Student: The target is a peptidase C-terminal archaeal/bacterial domain-containing protein from Brevibacillus formosus: MFKNMLRNVLCASAVISALTFGSQAAFANDIVQNQEKQSSAGGQIQAIKNQKDSVKPLYDYIWFRCTGLTNAHGWQTTFYNAKLTVNFTRTVTLQVNQTGNSPDVEYIIFKENGSTGGPTYLQARGSGPFLRQFVLEPGTYFVQYINYSKEPVDIYGTLS

The starting design is an 85-residue minibinder: MSPYLAALMVVIKHQFQGVGPEEKKVAREAFSKLNLEGARNLLKFIEFKESRLEERGEESEMVRRMLKAIRKLKKIAEEVIEEAE

Modelled complex:
Amino acid sequence: MFKNMLRNVLCASAVISALTFGSQAAFANDIVQNQEKQSSAGGQIQAIKNQKDSVKPLYDYIWFRCTGLTNAHGWQTTFYNAKLTVNFTRTVTLQVNQTGNSPDVEYIIFKENGSTGGPTYLQARGSGPFLRQFVLEPGTYFVQYINYSKEPVDIYGTLS
Amino acid sequence: MSPYLAALMVVIKHQFQGVGPEEKKVAREAFSKLNLEGARNLLKFIEFKESRLEERGEESEMVRRMLKAIRKLKKIAEEVIEEAE
């Protein structure tokens, strides 16, 4: 009951496996790493069995979305719904679009077991798209974020 | 949940909610479960958060409270490391 007194905030997140880069949620089709070649013909899973036993995922990405986030809601997390697996040291891109009246959002990438080795933050003030890249070592990662402003913000972001 | 992740979650939660005697006890218990490498990595994370808040300045009550809280958490992490060494 007490949470219903002050604010409506709706947040969601999920992991998407993709064979090609997409900056849109439209790539949330059921693309899993082992379906890299839509089985139209020679791309069948069976044809891949000769080389597939050692195939690793090309990459996954997570998306997250939040509507009406204010400084009263505290930190939001993708931990329970969306974690990014990094199999080899590589550059990861945090991409966000936020809309509101003077939003002030900080996004943080956490490693589930250990440190990222450095500060993996994006500070985003104002509406608009923001992007920052990080070199991440192998591990499992998730995102947390907070709006420092009392004005609500709508957020859509991806980590890929 | 790994001990490192648990400690990170304590830092983020208490930085937002404030650090009194009960929160200090919870933080010390969580930080003490880390091996030395984990505790040093946690301290680096805390120091970076402190630095970012210092760069924002005391622009709002929320930032001032978070900075005060992070400094208390920093002290606890330093003590845990010193005791482990």

How does it sit on the target?

Tutor: Binder helix 3 lies against the target's strands, with F45 on target F110, and F48 on P119 and Y121. Binder R52 forms a salt bridge with target E106, and R56, in the following loop, forms one with D104. From helix 4, M62 rests on target N71, I146 and Y148, while binder Y4, L5 and F16 touch target loops. Every structure and binding effect here is computed, not measured.

Student: With that as the baseline, what's the predicted binding outcome of K49M?

Tutor: An improvement. Binder K49, in helix 3, only grazes target W75, whereas methionine packs against it, and binder Q15 gains a hydrogen bond to W75 too. A flexible, uncharged side chain probably suits the indole ring better. K49M joins the baseline.

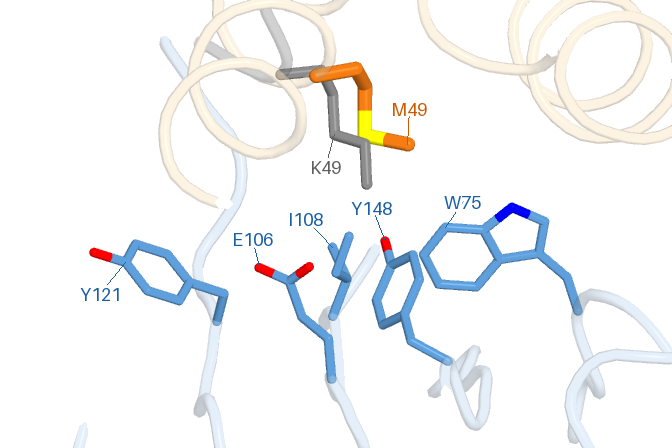
K49M near target W75, E106 and Y121, with the old side chain gray, the new one orange and target residues blue. In every panel, a dashed line is a polar contact in that particular model; the text follows the consensus of the predictions, so the two can differ.

Student: Is F16S bad news for binding?

Tutor: Yes, it's predicted to be. Binder F16 reaches from a loop to target A72, H73 and G74, but serine makes no lasting contact. It is presumably too small and polar to cover that patch, so F16 stays.

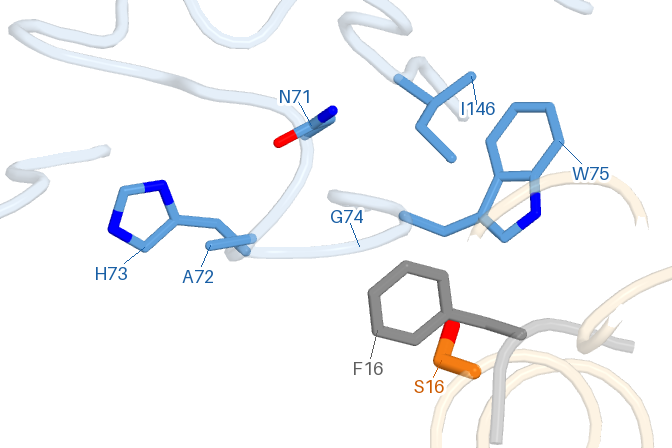
F16S beside target A72, H73 and G74.

Student: Rate R52Y as a modification to binding.

Tutor: Very harmful, by prediction: the variant has no reliable pose. Binder R52, in helix 3, pairs with target E106 and lies against Y121. Tyrosine could offer ring packing but no positive charge, so losing the salt bridge is a likely cause.

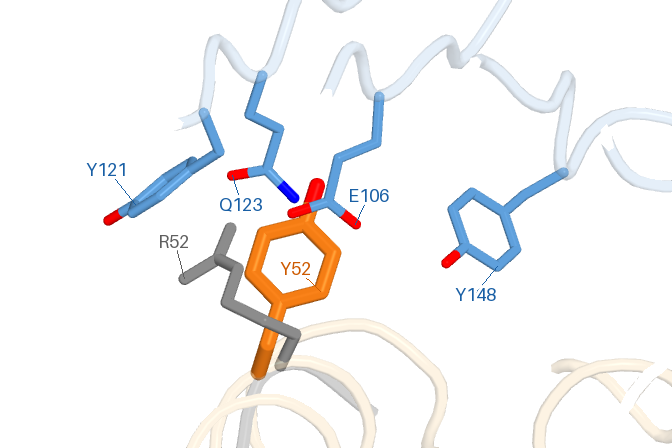
R52Y laid onto the baseline pose, near target E106 and Y121.

Student: Would the N41K variant outcompete the baseline for the target?

Tutor: No, it is predicted to lose badly, with no dependable placement on the target. Binder N41, in helix 3, has no steady target contact in the baseline, so the contacts don't explain this.

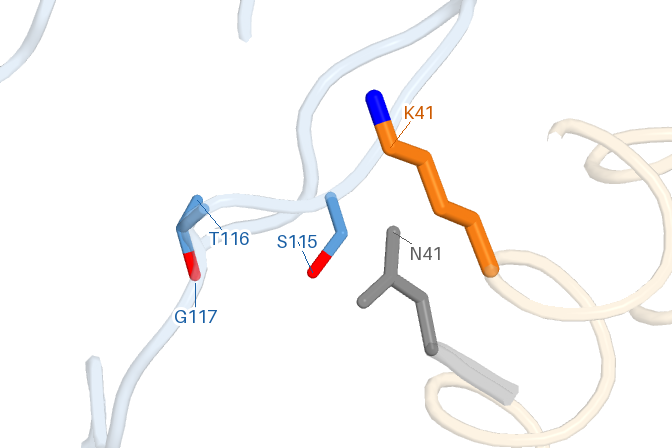
N41K near target S115, T116 and G117.

Student: Classify the effect of M62K on affinity: enhancing, neutral or detrimental?

Tutor: Strongly detrimental in the prediction, and no convincing pose emerges. Binder M62, in helix 4, nestles against target N71, I146 and Y148. Lysine has a similar reach, but would probably bring an unpaired charge into a largely nonpolar contact.

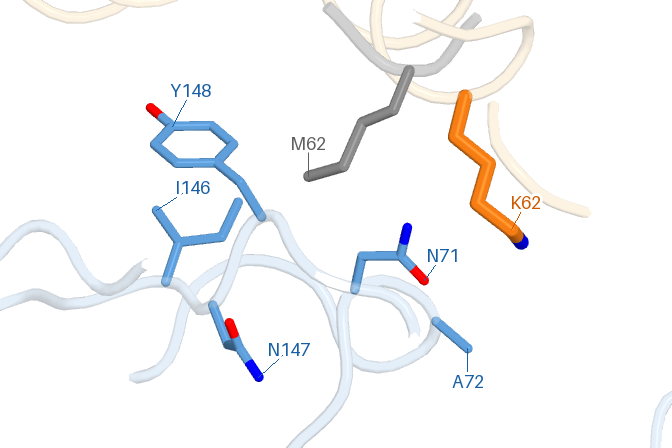
M62K beside target N71, I146 and Y148.

Student: Any binding benefit from L5Y?

Tutor: None; it's a predicted liability. Binder L5, in helix 1, touches target F79 and E112, while tyrosine keeps only F79. The larger, flatter side chain may fit less well between those loop residues.

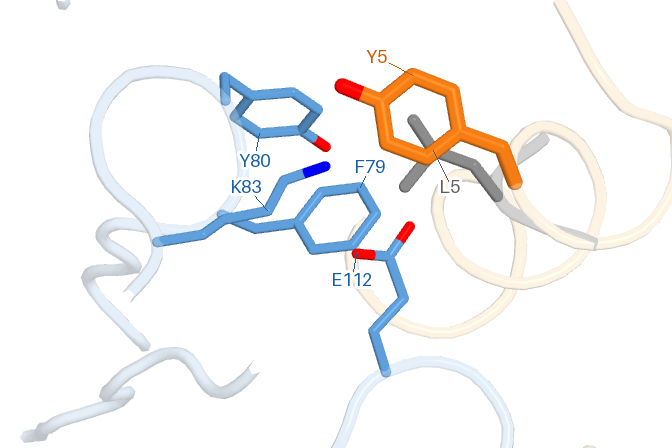
L5Y near target F79 and E112, with the old binder laid onto the new pose.

Student: What's the binding outcome of F45L/R52Q?

Tutor: A large predicted reduction, with no trustworthy pose. In helix 3, the binder gives up the ring that meets target F110 and the charge that pairs with E106. Trouble on replacing R52 again fits a need for that salt bridge, but the two mutations' effects can't be separated.

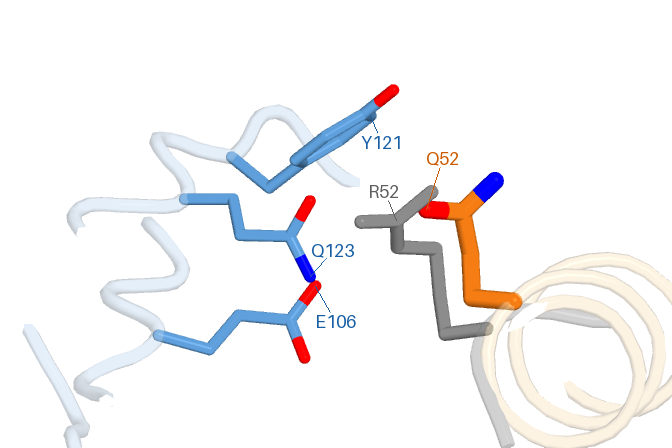
R52Q from F45L/R52Q, laid onto the baseline pose near target E106 and Y121.

Student: Is Y4F bad news for binding?

Tutor: It's predicted to be neither good nor bad. Binder Y4, in helix 1, just brushes target G114 in the baseline, and phenylalanine settles against E112 and N113 instead. The hydroxyl seems dispensable, but removing it brings no clear gain, so Y4 stays.

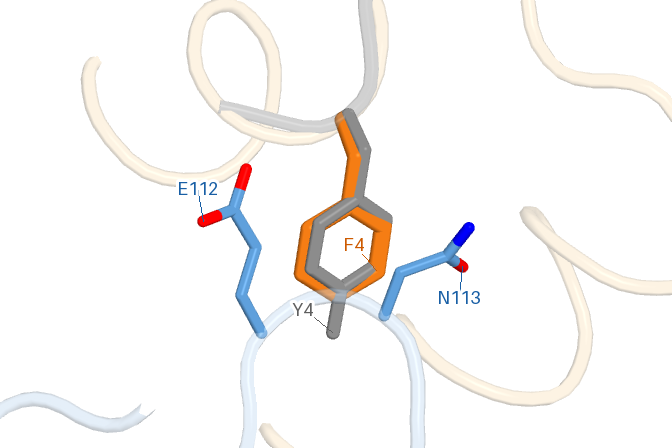
Y4F beside target E112 and N113, with the old binder laid onto the new pose.

Student: Rate M62G/M66Q.

Tutor: Very harmful, the prediction says. Both binder methionines, in helix 4, pack against target I146. G62 keeps only a faint touch on N71, losing I146 and Y148, and Q66 meets G74 instead of I146. The pose shifts: binder I12 gains target F79, Y80 and F142, while Q15 loses its hydrogen bond to W75. The new packing apparently can't replace the old, though neither mutation can be singled out.

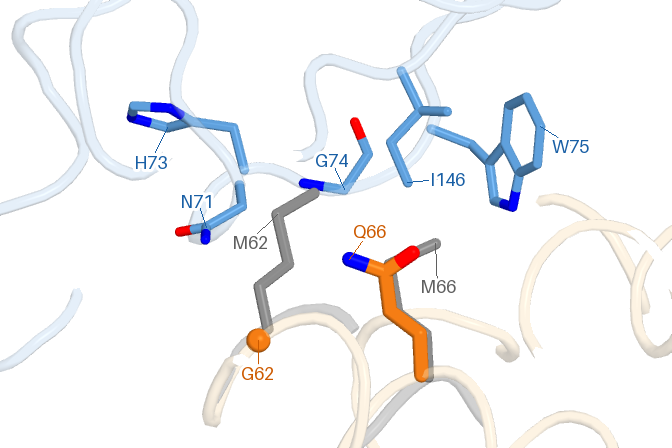
M62G/M66Q near target N71, G74 and I146, with the old binder laid onto the new pose.

Student: Would M66H outcompete the baseline?

Tutor: No, it is expected to lose. Binder M66 sits against target I146, whereas histidine only skims G74, W75 and I146. A stiffer, more polar ring probably molds itself less well to the isoleucine.

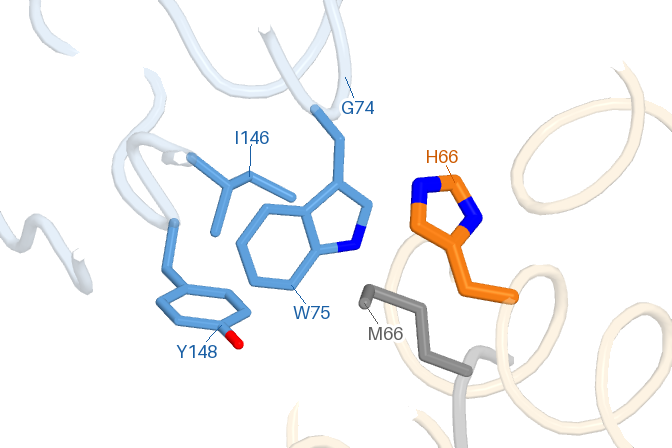
M66H near target G74, W75 and I146.

Student: How would you classify K44L/R56E?

Tutor: As strongly detrimental to predicted affinity; its placement becomes uncertain. Binder K44, in helix 3, has no stable target contact. R56 pairs with target D104 and leans on Y148, though it is also near the positive R125. Glutamate might suit R125, but would likely repel D104. That makes R56E the likelier culprit, without clearing K44L.

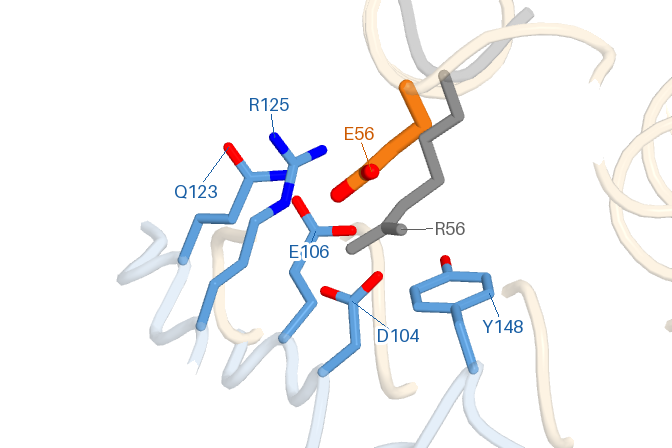
R56E from K44L/R56E, laid onto the baseline pose near target D104, R125 and Y148.

Student: Any benefit from R56W on its own?

Tutor: None; it's a severe predicted liability, again without a reliable pose. Tryptophan could in principle stack on target Y148, but it can't form a salt bridge with D104. Bulk alone seems a poor substitute for the binder's arginine.

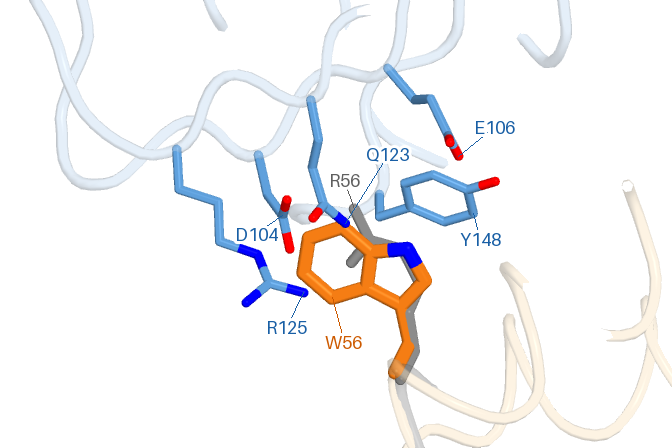
R56W laid onto the baseline pose, near target D104 and Y148.

Student: What's the binding outcome of E59M?

Tutor: A predicted improvement. Neither side chain at this binder loop position holds a target contact, but binder L53 now packs against target Y148. The effect may be indirect, perhaps through how the loop settles; the contacts leave that open. The baseline becomes K49M/E59M.

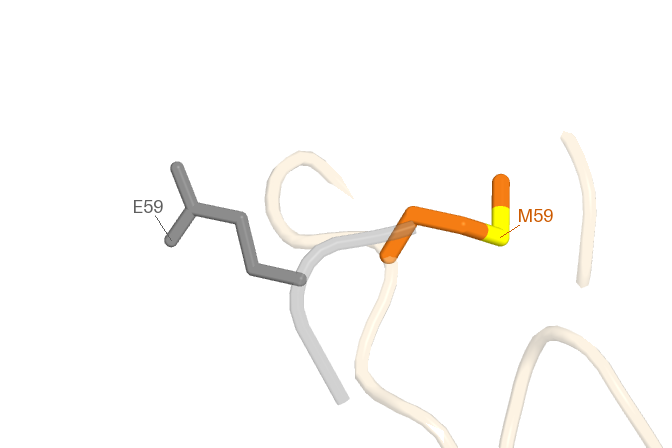
E59M, with no target residue close enough to be drawn.

Student: Is L53F/R56I bad news?

Tutor: Yes, very bad news in the prediction, with no credible pose. Binder L53, in helix 3, and R56 both touch target Y148. Phenylalanine might crowd that contact, and isoleucine can't pair with D104. Losing R56 could be enough, so this says little about L53F itself.

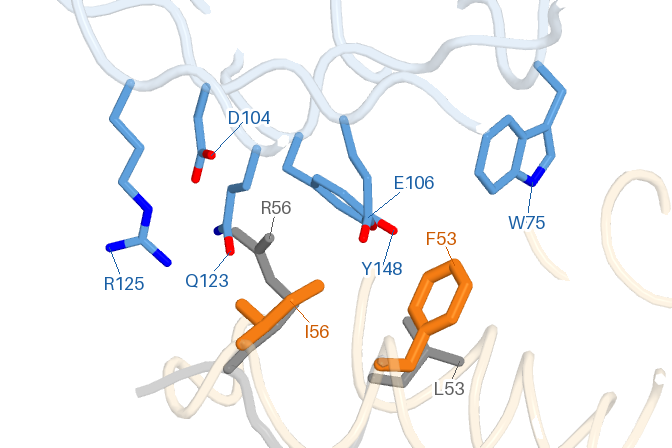
L53F/R56I laid onto the baseline pose, near target D104 and Y148.

Student: Rate F16I/G20D.

Tutor: Beneficial, by prediction. Both are in binder loop positions. I16 touches only target H73, where F16 also covered A72 and G74, and position 20 has no steady contact before or after. The pose shifts: binder L8 and I12 gain target F79, and Q15 gains G74. In exchange, I12 leaves W75, Q15 loses its hydrogen bond there, and L53 leaves Y148.

Isoleucine, unlike serine, may keep enough nonpolar contact while letting helix 1 reseat, but neither mutation can be credited alone. Both join the baseline.

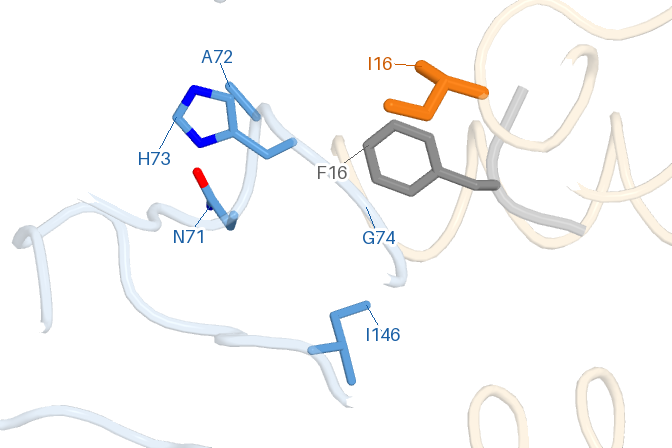
F16I from F16I/G20D, beside target A72, H73 and G74.

Student: Would R56H outcompete this baseline?

Tutor: No, it is expected to fall far behind, with no well-defined pose. Histidine is shorter than arginine and mostly uncharged at neutral pH, so it probably can't maintain the salt bridge to target D104. That fits the other replacements of binder R56.

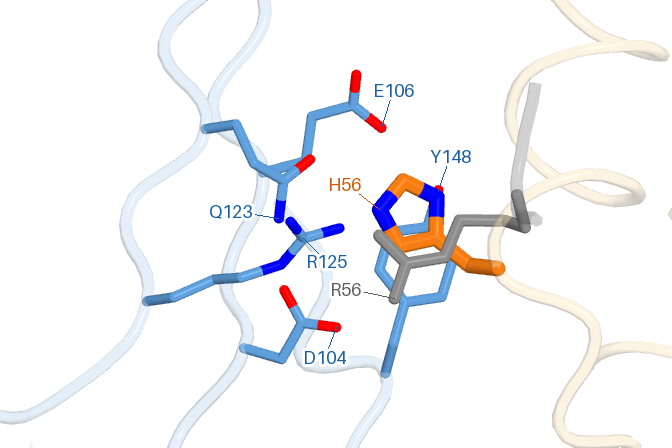
R56H laid onto the baseline pose, near target D104, R125 and Y148.

Student: And how would you classify V63I?

Tutor: Neutral for predicted affinity. At this helix 4 position, valine and isoleucine both rest on target Y148. The extra carbon appears to fit without adding much, so the binder keeps V63.

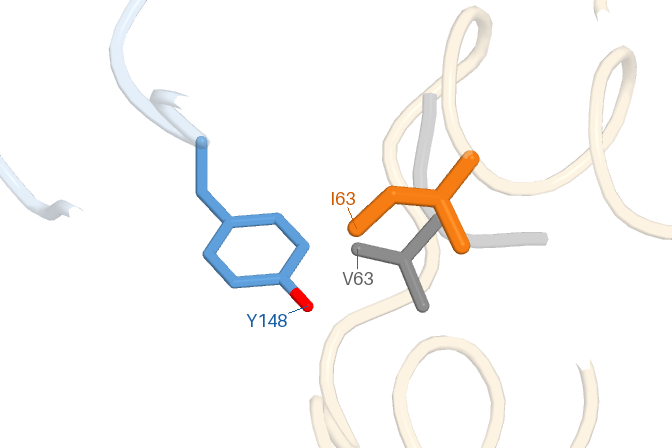
V63I beside target Y148.

Student: Which design comes out best overall?

Tutor: The one with F16I/G20D/K49M/E59M. It is predicted to bind far better than the start, with a confidently modelled interface: MSPYLAALMVVIKHQIQGVDPEEKKVAREAFSKLNLEGARNLLKFIEFMESRLEERGEMSEMVRRMLKAIRKLKKIAEEVIEEAE

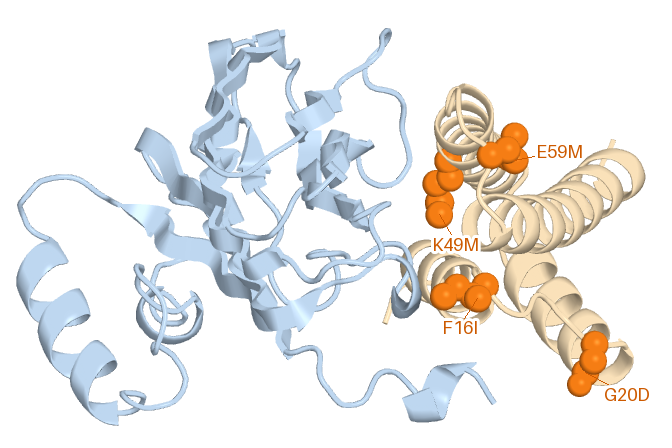
The final complex, with the target pale blue, the binder pale orange and side chains that differ from the start as orange spheres.

Student: So what does this target want from a binder?

Tutor: The predictions favor long, positively charged side chains facing target E106 and D104, supplied by binder R52 and R56. Every variant replacing either loses a reliable pose.

Around those salt bridges, they favor nonpolar packing: binder M49 on target W75, M62 by N71 and A72, M66 on I146, and valine or isoleucine at 63 on Y148. The final model also has binder F45 and F48 on target F110, and L5, L8, M9 and I12 around F79, with a hydrophobic residue at 16 against H73. Binder Q15 hydrogen-bonds to the backbone of target W75 in that model, and N41 to N113.

The predictions argue against lysine at binder 41 or 62, serine at 16, tyrosine at 5, histidine at 66, and stripping helix 4 of both interface methionines. They also favor checking positions without steady target contacts, since E59M and N41K each change the predicted binding.